# Editing a nanobody against a bacteriocin immunity protein

The target is a bacteriocin immunity protein from Bacillota: MTKYYLKMDNIMKNMFVVALNDELQAQSEQDECLEETKALLKKVSEYDLAQKRLQITAGEQRQIRKALNRLRSKYLAAGRYSDGIDKIIIQVAKLNTTRHMFW

The binder starts as this 118-residue nanobody: QVQLVESGGGLVQAGGSLRLSCAASGSTSSIDYMGWYRQAPGKQRDFLAVISRSGNANYADSVKGRFTISRDNAKNTAYLQMNSLKVEDTAVYYCAALIISGTVNTYWGQGTQVTVSS

Predicted structure:
Amino acid sequence: MTKYYLKMDNIMKNMFVVALNDELQAQSEQDECLEETKALLKKVSEYDLAQKRLQITAGEQRQIRKALNRLRSKYLAAGRYSDGIDKIIIQVAKLNTTRHMFW
Amino acid sequence: QVQLVESGGGLVQAGGSLRLSCAASGSTSSIDYMGWYRQAPGKQRDFLAVISRSGNANYADSVKGRFTISRDNAKNTAYLQMNSLKVEDTAVYYCAALIISGTVNTYWGQGTQVTVSS
Repeated sequence: MTKYYLKMDNIMKNMFVVALNDELQAQSEQDECLEETKALLKKVSEYDLAQKRLQITAGEQRQIRKALNRLRSKYLAAGRYSDGIDKIIIQVAKLNTTRHMFW
Repeated sequence: QVQLVESGGGLVQAGGSLRLSCAASGSTSSIDYMGWYRQAPGKQRDFLAVISRSGNANYADSVKGRFTISRDNAKNTAYLQMNSLKVEDTAVYYCAALIISGTVNTYWGQGTQVTVSS
């Protein structure tokens, strides 16, 4: 199982919480991913910025990217700038599995 | 359970200021984040600002520099100071309380109307 280590700041942590909560609000009670979204939201919100990097799986990375892209799409549909969220999406994308394929 | 009551909305001239309040009651010790959102007619609810229990705040780009979120944990109240208001800021403003520890849930206020006239 591929694992990533993410160093977060307050901006990223808060935006992950906002994005994951927005995704949670869009999911129905019967959505198969509902409990995964709740679990990841708890994990991110409980992360202490004073500690070591947050360990996430490839699946959790995909969930974060999905939530951030959903939020980005809302910004674009409202005619709002997306520069801040684009920077965060890029930082998360740097953790993708292509880094591990050099071997 | 958490109940949220917004206040401070109303009619204001462009360039003016308003301060919204959101008083939380009930199981308020479990609130991890408080936030402000708005919804204009025919639009989706837009994120504006969020503040953590420790006071770290984030803003949507559209309101950064004009709006300030703050939180008084002793009063279980969040505030949104809105300066340099524009007609485009006209919307219903909603407070949210995010509970993440225990059973994950988000509570919403009923909303308060803000109308900015030219």

The site is mostly helical, covering target residues N10 to Q25 and K38 to E46, with a loop around R80. Numbering runs sequentially along each chain, with no antibody scheme. All structures and binding outcomes here are computed, and none has been tested by experiment. Each design is compared with the baseline, the best design so far.

## 1. T106F

The binder's T106, in CDR3, hydrogen bonds to the target's N21 and Q25. Does T106F outperform the baseline?

No, it is predicted to do far worse, and no reliable binding pose emerges. Phenylalanine has no hydroxyl to offer these amides, and its ring is probably too bulky.

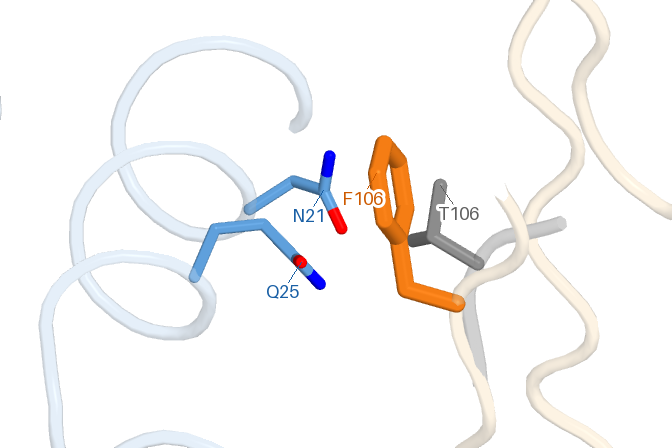
T106F beside target N21 and Q25, with the old side chain gray, the new one orange and target residues blue. Here and below, any dashes link polar atoms that lie close in one sampled model; the description keeps to bonds found in a majority of the models.

## 2. S52P

In CDR2, S52 only grazes the target's N14. Would a colleague be right to suspect that S52P weakens binding?

No, predicted binding is stronger. Proline rests against N14, and the binder's S62 gains a hydrogen bond to target R80, though N56 loses its bond to target N10. The rigid ring may steady the loop. This becomes the baseline.

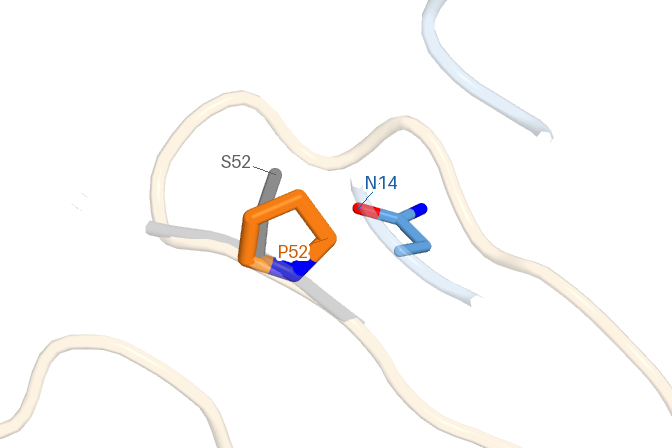
S52P beside target N14.

## 3. R53K+N56L+T103D

In CDR2, R53 has no lasting target contact, while N56 lies against the target's N10 and bonds to N14 through its backbone. T103, in CDR3, brushes target K38. Does R53K+N56L+T103D damage the interface?

No, it likely benefits predicted binding. K53 remains out of contact, L56 keeps the old contacts, and D103 forms a salt bridge with K38. The charge pair is a plausible contributor, but the edits cannot be separated here. All three carry forward.

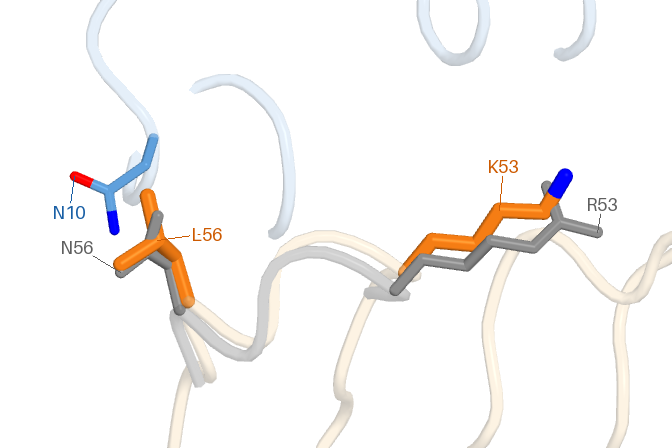
N56L and R53K with target N10.

## 4. V104D

CDR3's V104 nestles against the target's K38, L41 and K42. Should we expect V104D to destabilise the complex?

Yes, the predicted loss is large, with no dependable pose. The nearby lysines might seem to welcome an acid, but valine probably covers their carbon chains along with L41, where burying a charge is costly.

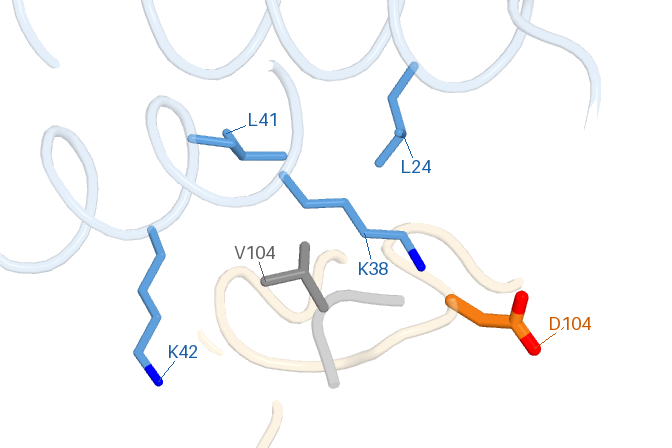
V104D laid onto the baseline pose, with target L24, K38, L41 and K42.

## 5. G102P

G102, in CDR3, makes only glancing contact with the target's K42. Is G102P a poorer binder?

No, it is predicted to be equivalent. Proline stays just as peripheral, while the binder's T106 regains a bond to target Q25. The loop apparently tolerates a ring here, and the baseline stays.

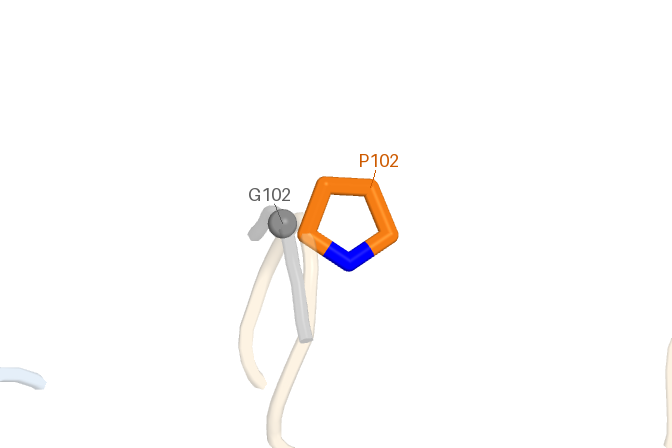
G102P, with no target residue close enough to draw.

## 6. P52S+K53R+L56N

P52 and L56 touch the target's N14 and N10, while K53 has no stable partner. Is restoring the original CDR2 with P52S+K53R+L56N positive, negative or neutral for affinity?

Most likely negative, by prediction. N56 recovers its hydrogen bond to N10, but S52 hardly reaches N14. D103 is still present, so it cannot explain the baseline's whole advantage. Given design 2, losing proline is the likeliest cause.

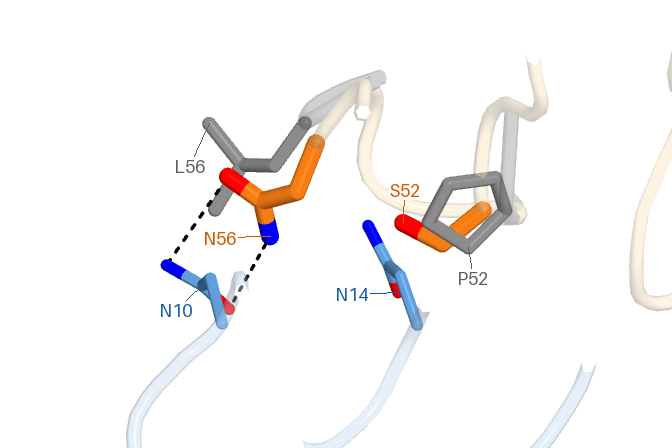
L56N and P52S with target N10 and N14.

## 7. I100V+D103E+T106I

In CDR3, I100 lies against the target's K42, S45 and E46, D103 pairs with K38, and T106 bonds to N21. Does I100V+D103E+T106I beat the baseline?

No, predicted performance is on par. V100 keeps the same contacts, E103 keeps the salt bridge, and I106 touches N21 without a hydrogen bond. In this combination, similar shape and charge seem sufficient. None of the edits is kept.

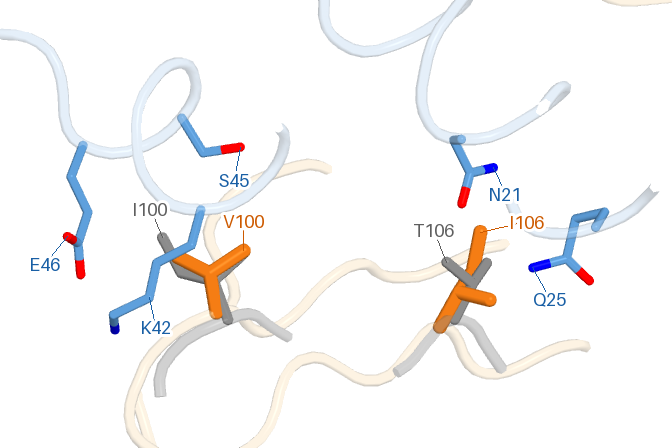
I100V and T106I with target N21, Q25, K42, S45 and E46.

## 8. I100Y

Besides contacting the target's K42, S45 and E46, I100 bonds to K42 through its backbone. Is it true that I100Y binds more poorly?

Yes, much more poorly in the prediction. Tyrosine keeps the backbone bond but now lies against target V17, L41 and S45, while the binder's L98 and V104 both lose L41. The ring probably crowds out its neighbours.

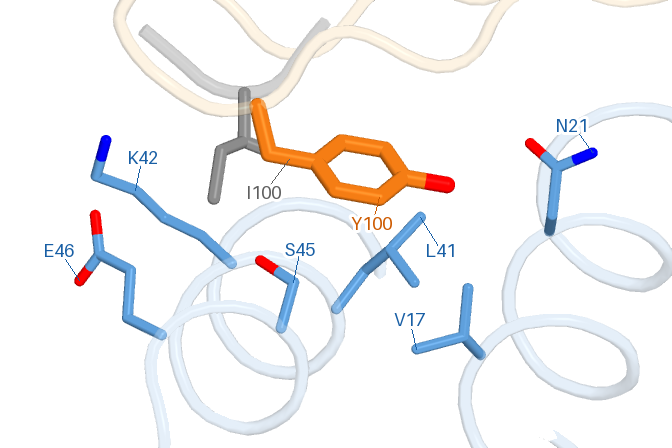
I100Y with target V17, N21, L41, K42, S45 and E46.

## 9. T106R

T106 sits against the target's N21 and hydrogen bonds to it. Does T106R harm the interface?

Yes, modelled binding suffers badly. Arginine touches target N21 and L24 and bonds to Q25, but the binder's V104 comes away from L41. With phenylalanine also faring poorly and isoleucine tolerated in combination, this position seems to need a compact side chain.

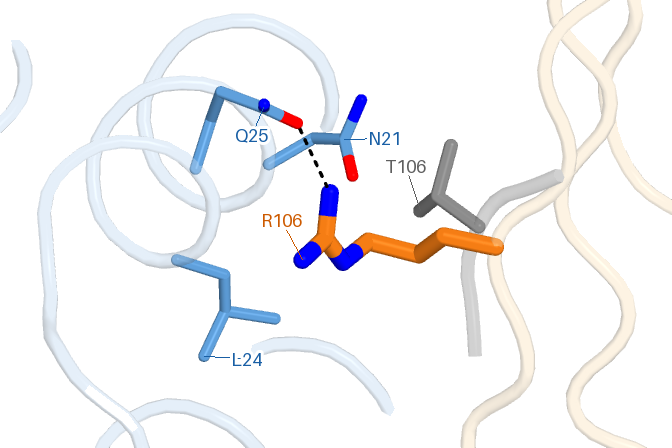
T106R with target N21, L24 and Q25.

## 10. P52T

P52 leans on the target's N14. Would P52T be expected to destabilise the complex?

Yes, the model points to a large loss. Like serine, threonine scarcely meets N14, and the binder's Y33, N58 and T106 each lose some packing. Proline may be holding a loop shape that helps seat the wider interface.

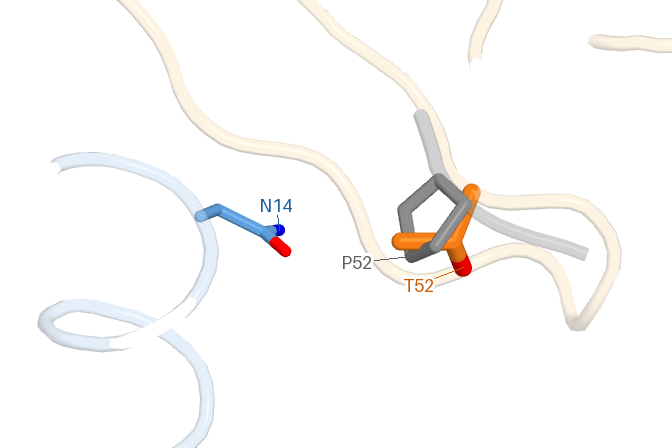
P52T beside target N14.

## 11. V50Y+D103I+V104A

V50, in CDR2, touches the target's V18. D103 pairs with target K38, and V104 covers K38, L41 and K42. Does V50Y+D103I+V104A make a poorer binder?

Yes, a far poorer one by prediction, with no trustworthy pose. The edits add bulk near V18, remove a salt bridge and shrink a hydrophobic contact, and any of these could be responsible.

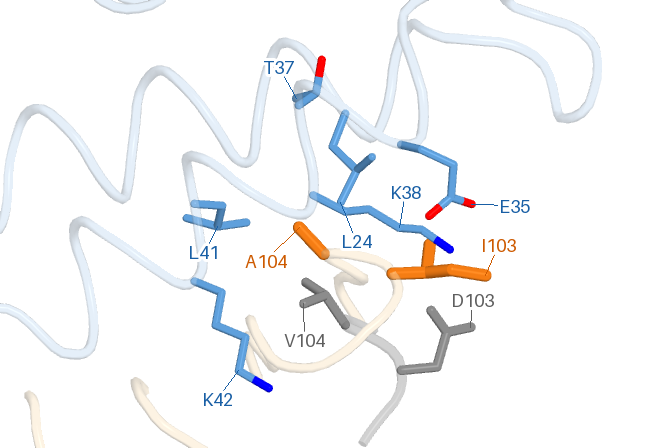
V104A and D103I laid onto the baseline pose, with target L24, E35, T37, K38, L41 and K42.

## 12. L56G

L56 meets the target's N10 and makes a backbone hydrogen bond to N14. How should we rate L56G for affinity?

Most likely neutral, the prediction says. Glycine bonds through its backbone to both N10 and N14, suggesting that the main chain matters more here than the side chain. The baseline keeps leucine.

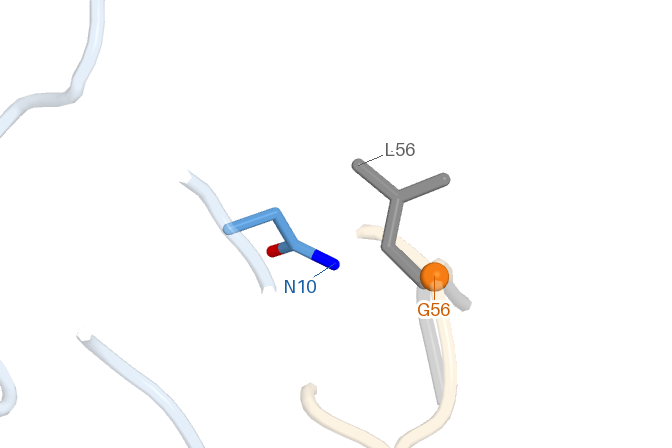
L56G beside target N10.

## 13. V50H

V50 makes a hydrophobic contact with the target's V18. Is it correct that V50H outperforms the baseline?

No, its predicted binding is far weaker. Histidine bonds to target N14 and touches V17 instead of V18, while the binder's Y33 and P52 lose their hold on N14. The larger, polar ring seems to displace more useful contacts than it makes.

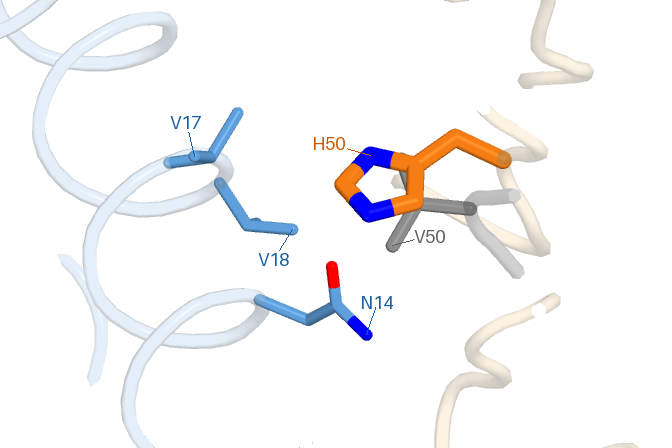
V50H with target N14, V17 and V18.

## 14. A57I

A57, in CDR2, just skims the target's N14. Is a colleague right to think A57I binds less well?

Yes, the computed drop is large. Isoleucine finds no consistent target contact, and the binder's P52, L98 and I100 lose packing on N14, L41 and E46, respectively. The extra bulk may distort CDR2, though the contacts leave the cause unclear.

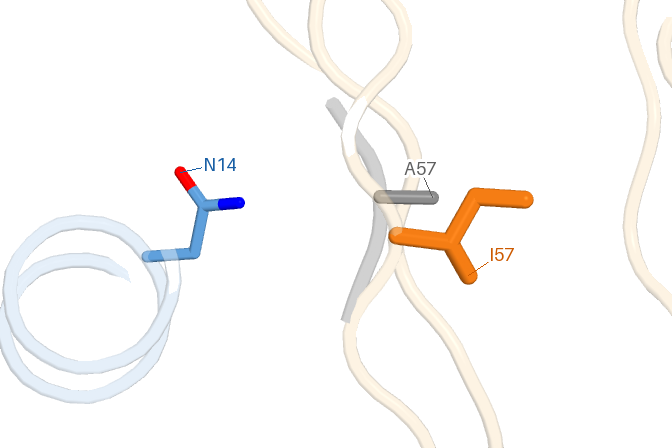
A57I beside target N14.

## 15. N58Q

N58, in CDR2, packs against the target's I11 and N14, hydrogen bonding to I11's backbone and to N14. Does N58Q hurt the interface?

Yes, predicted binding likely suffers. Glutamine touches I11, N14 and M15 but makes neither hydrogen bond. One extra carbon probably carries the amide past its partners.

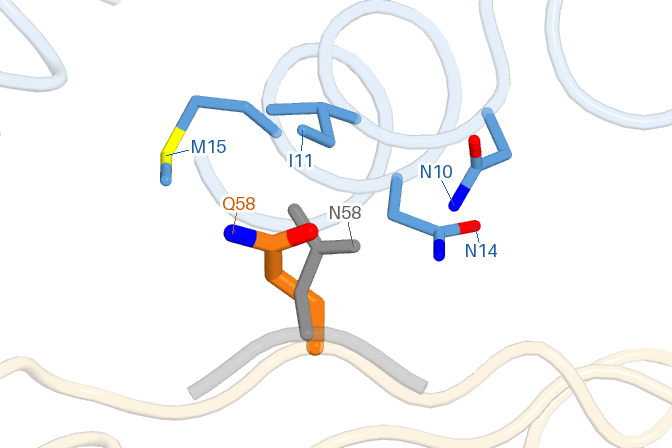
N58Q with target N10, I11, N14 and M15.

## 16. N58K

The baseline still has N58, bonded to the target's I11 and N14. Would you expect N58K to destabilise the complex?

Yes, severely in the prediction, which finds no convincing pose. A long, charged side chain is probably a poor fit so close to the target helix.

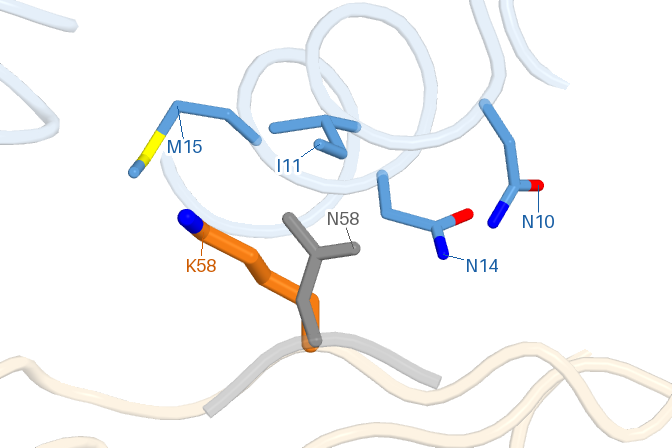
N58K with target N10, I11, N14 and M15.

## 17. N58T

N58's short amide reaches both the backbone of the target's I11 and N14. Is N58T a poorer binder?

No, it is predicted to be a better one. Threonine gives up I11 but keeps a hydrogen bond to N14 and packs against N14 and M15, although the binder's P52 loses its N14 packing. A short polar group with a methyl seems to suit this mixed surface. The edit is kept.

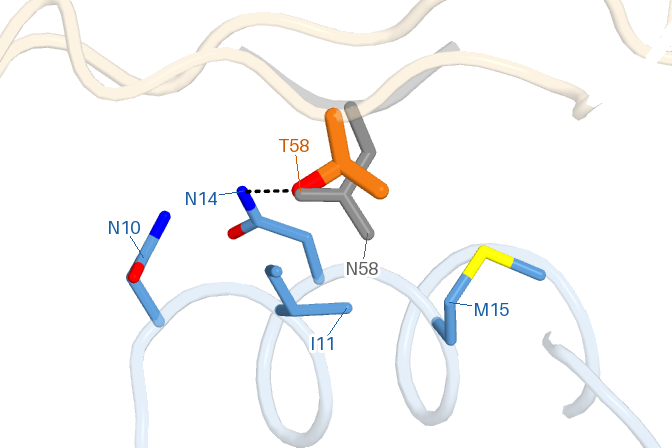
N58T with target N10, I11, N14 and M15.

## What this target wants

The best design is S52P+R53K+N56L+N58T+T103D: QVQLVESGGGLVQAGGSLRLSCAASGSTSSIDYMGWYRQAPGKQRDFLAVIPKSGLATYADSVKGRFTISRDNAKNTAYLQMNSLKVEDTAVYYCAALIISGDVNTYWGQGTQVTVSS

Its modelled interface is confident, and its predicted binding is far better than the starting nanobody's.

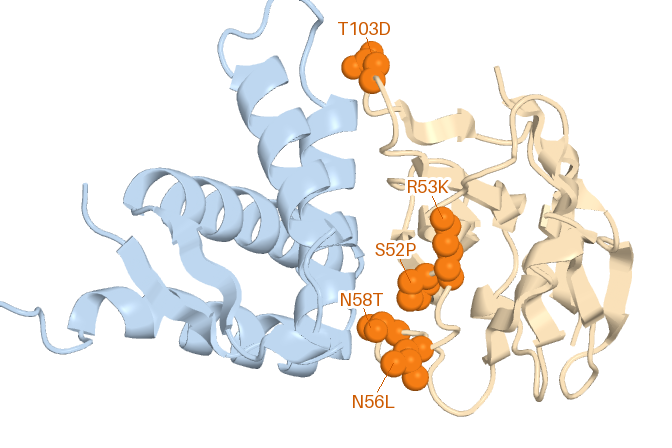
The final complex, with the target pale blue, the binder pale orange and side chains that differ from the start as orange spheres.

Around the target's N14, the predictions favor hydrogen bonds from the binder's Y33, the backbone at 56 and a short polar residue at 58, where threonine does best. They favor valine at 50 against target V18, alanine at 57 and proline at 52, perhaps more for loop shape than direct contact.

Along the target's K38 to E46, they favor compact hydrophobic side chains at binder positions 100 and 104, with L98 and V104 covering L41. An acid at 103 pairs with target K38, though its benefit is never isolated. Position 106 suits a small branched residue against target N21.

The binder's framework also takes part, though no edit tests it: F47 lies on target M15 and V18, D46 and S62 engage R80, Q44 touches K74, and W108 bonds to Q25.

The predictions argue against aromatic rings at 50, 100 and 106, long side chains at 58 and 106, extra bulk at 57 and an acid at 104. They favor a close fit over a new hydrogen bond that pushes neighbouring contacts aside.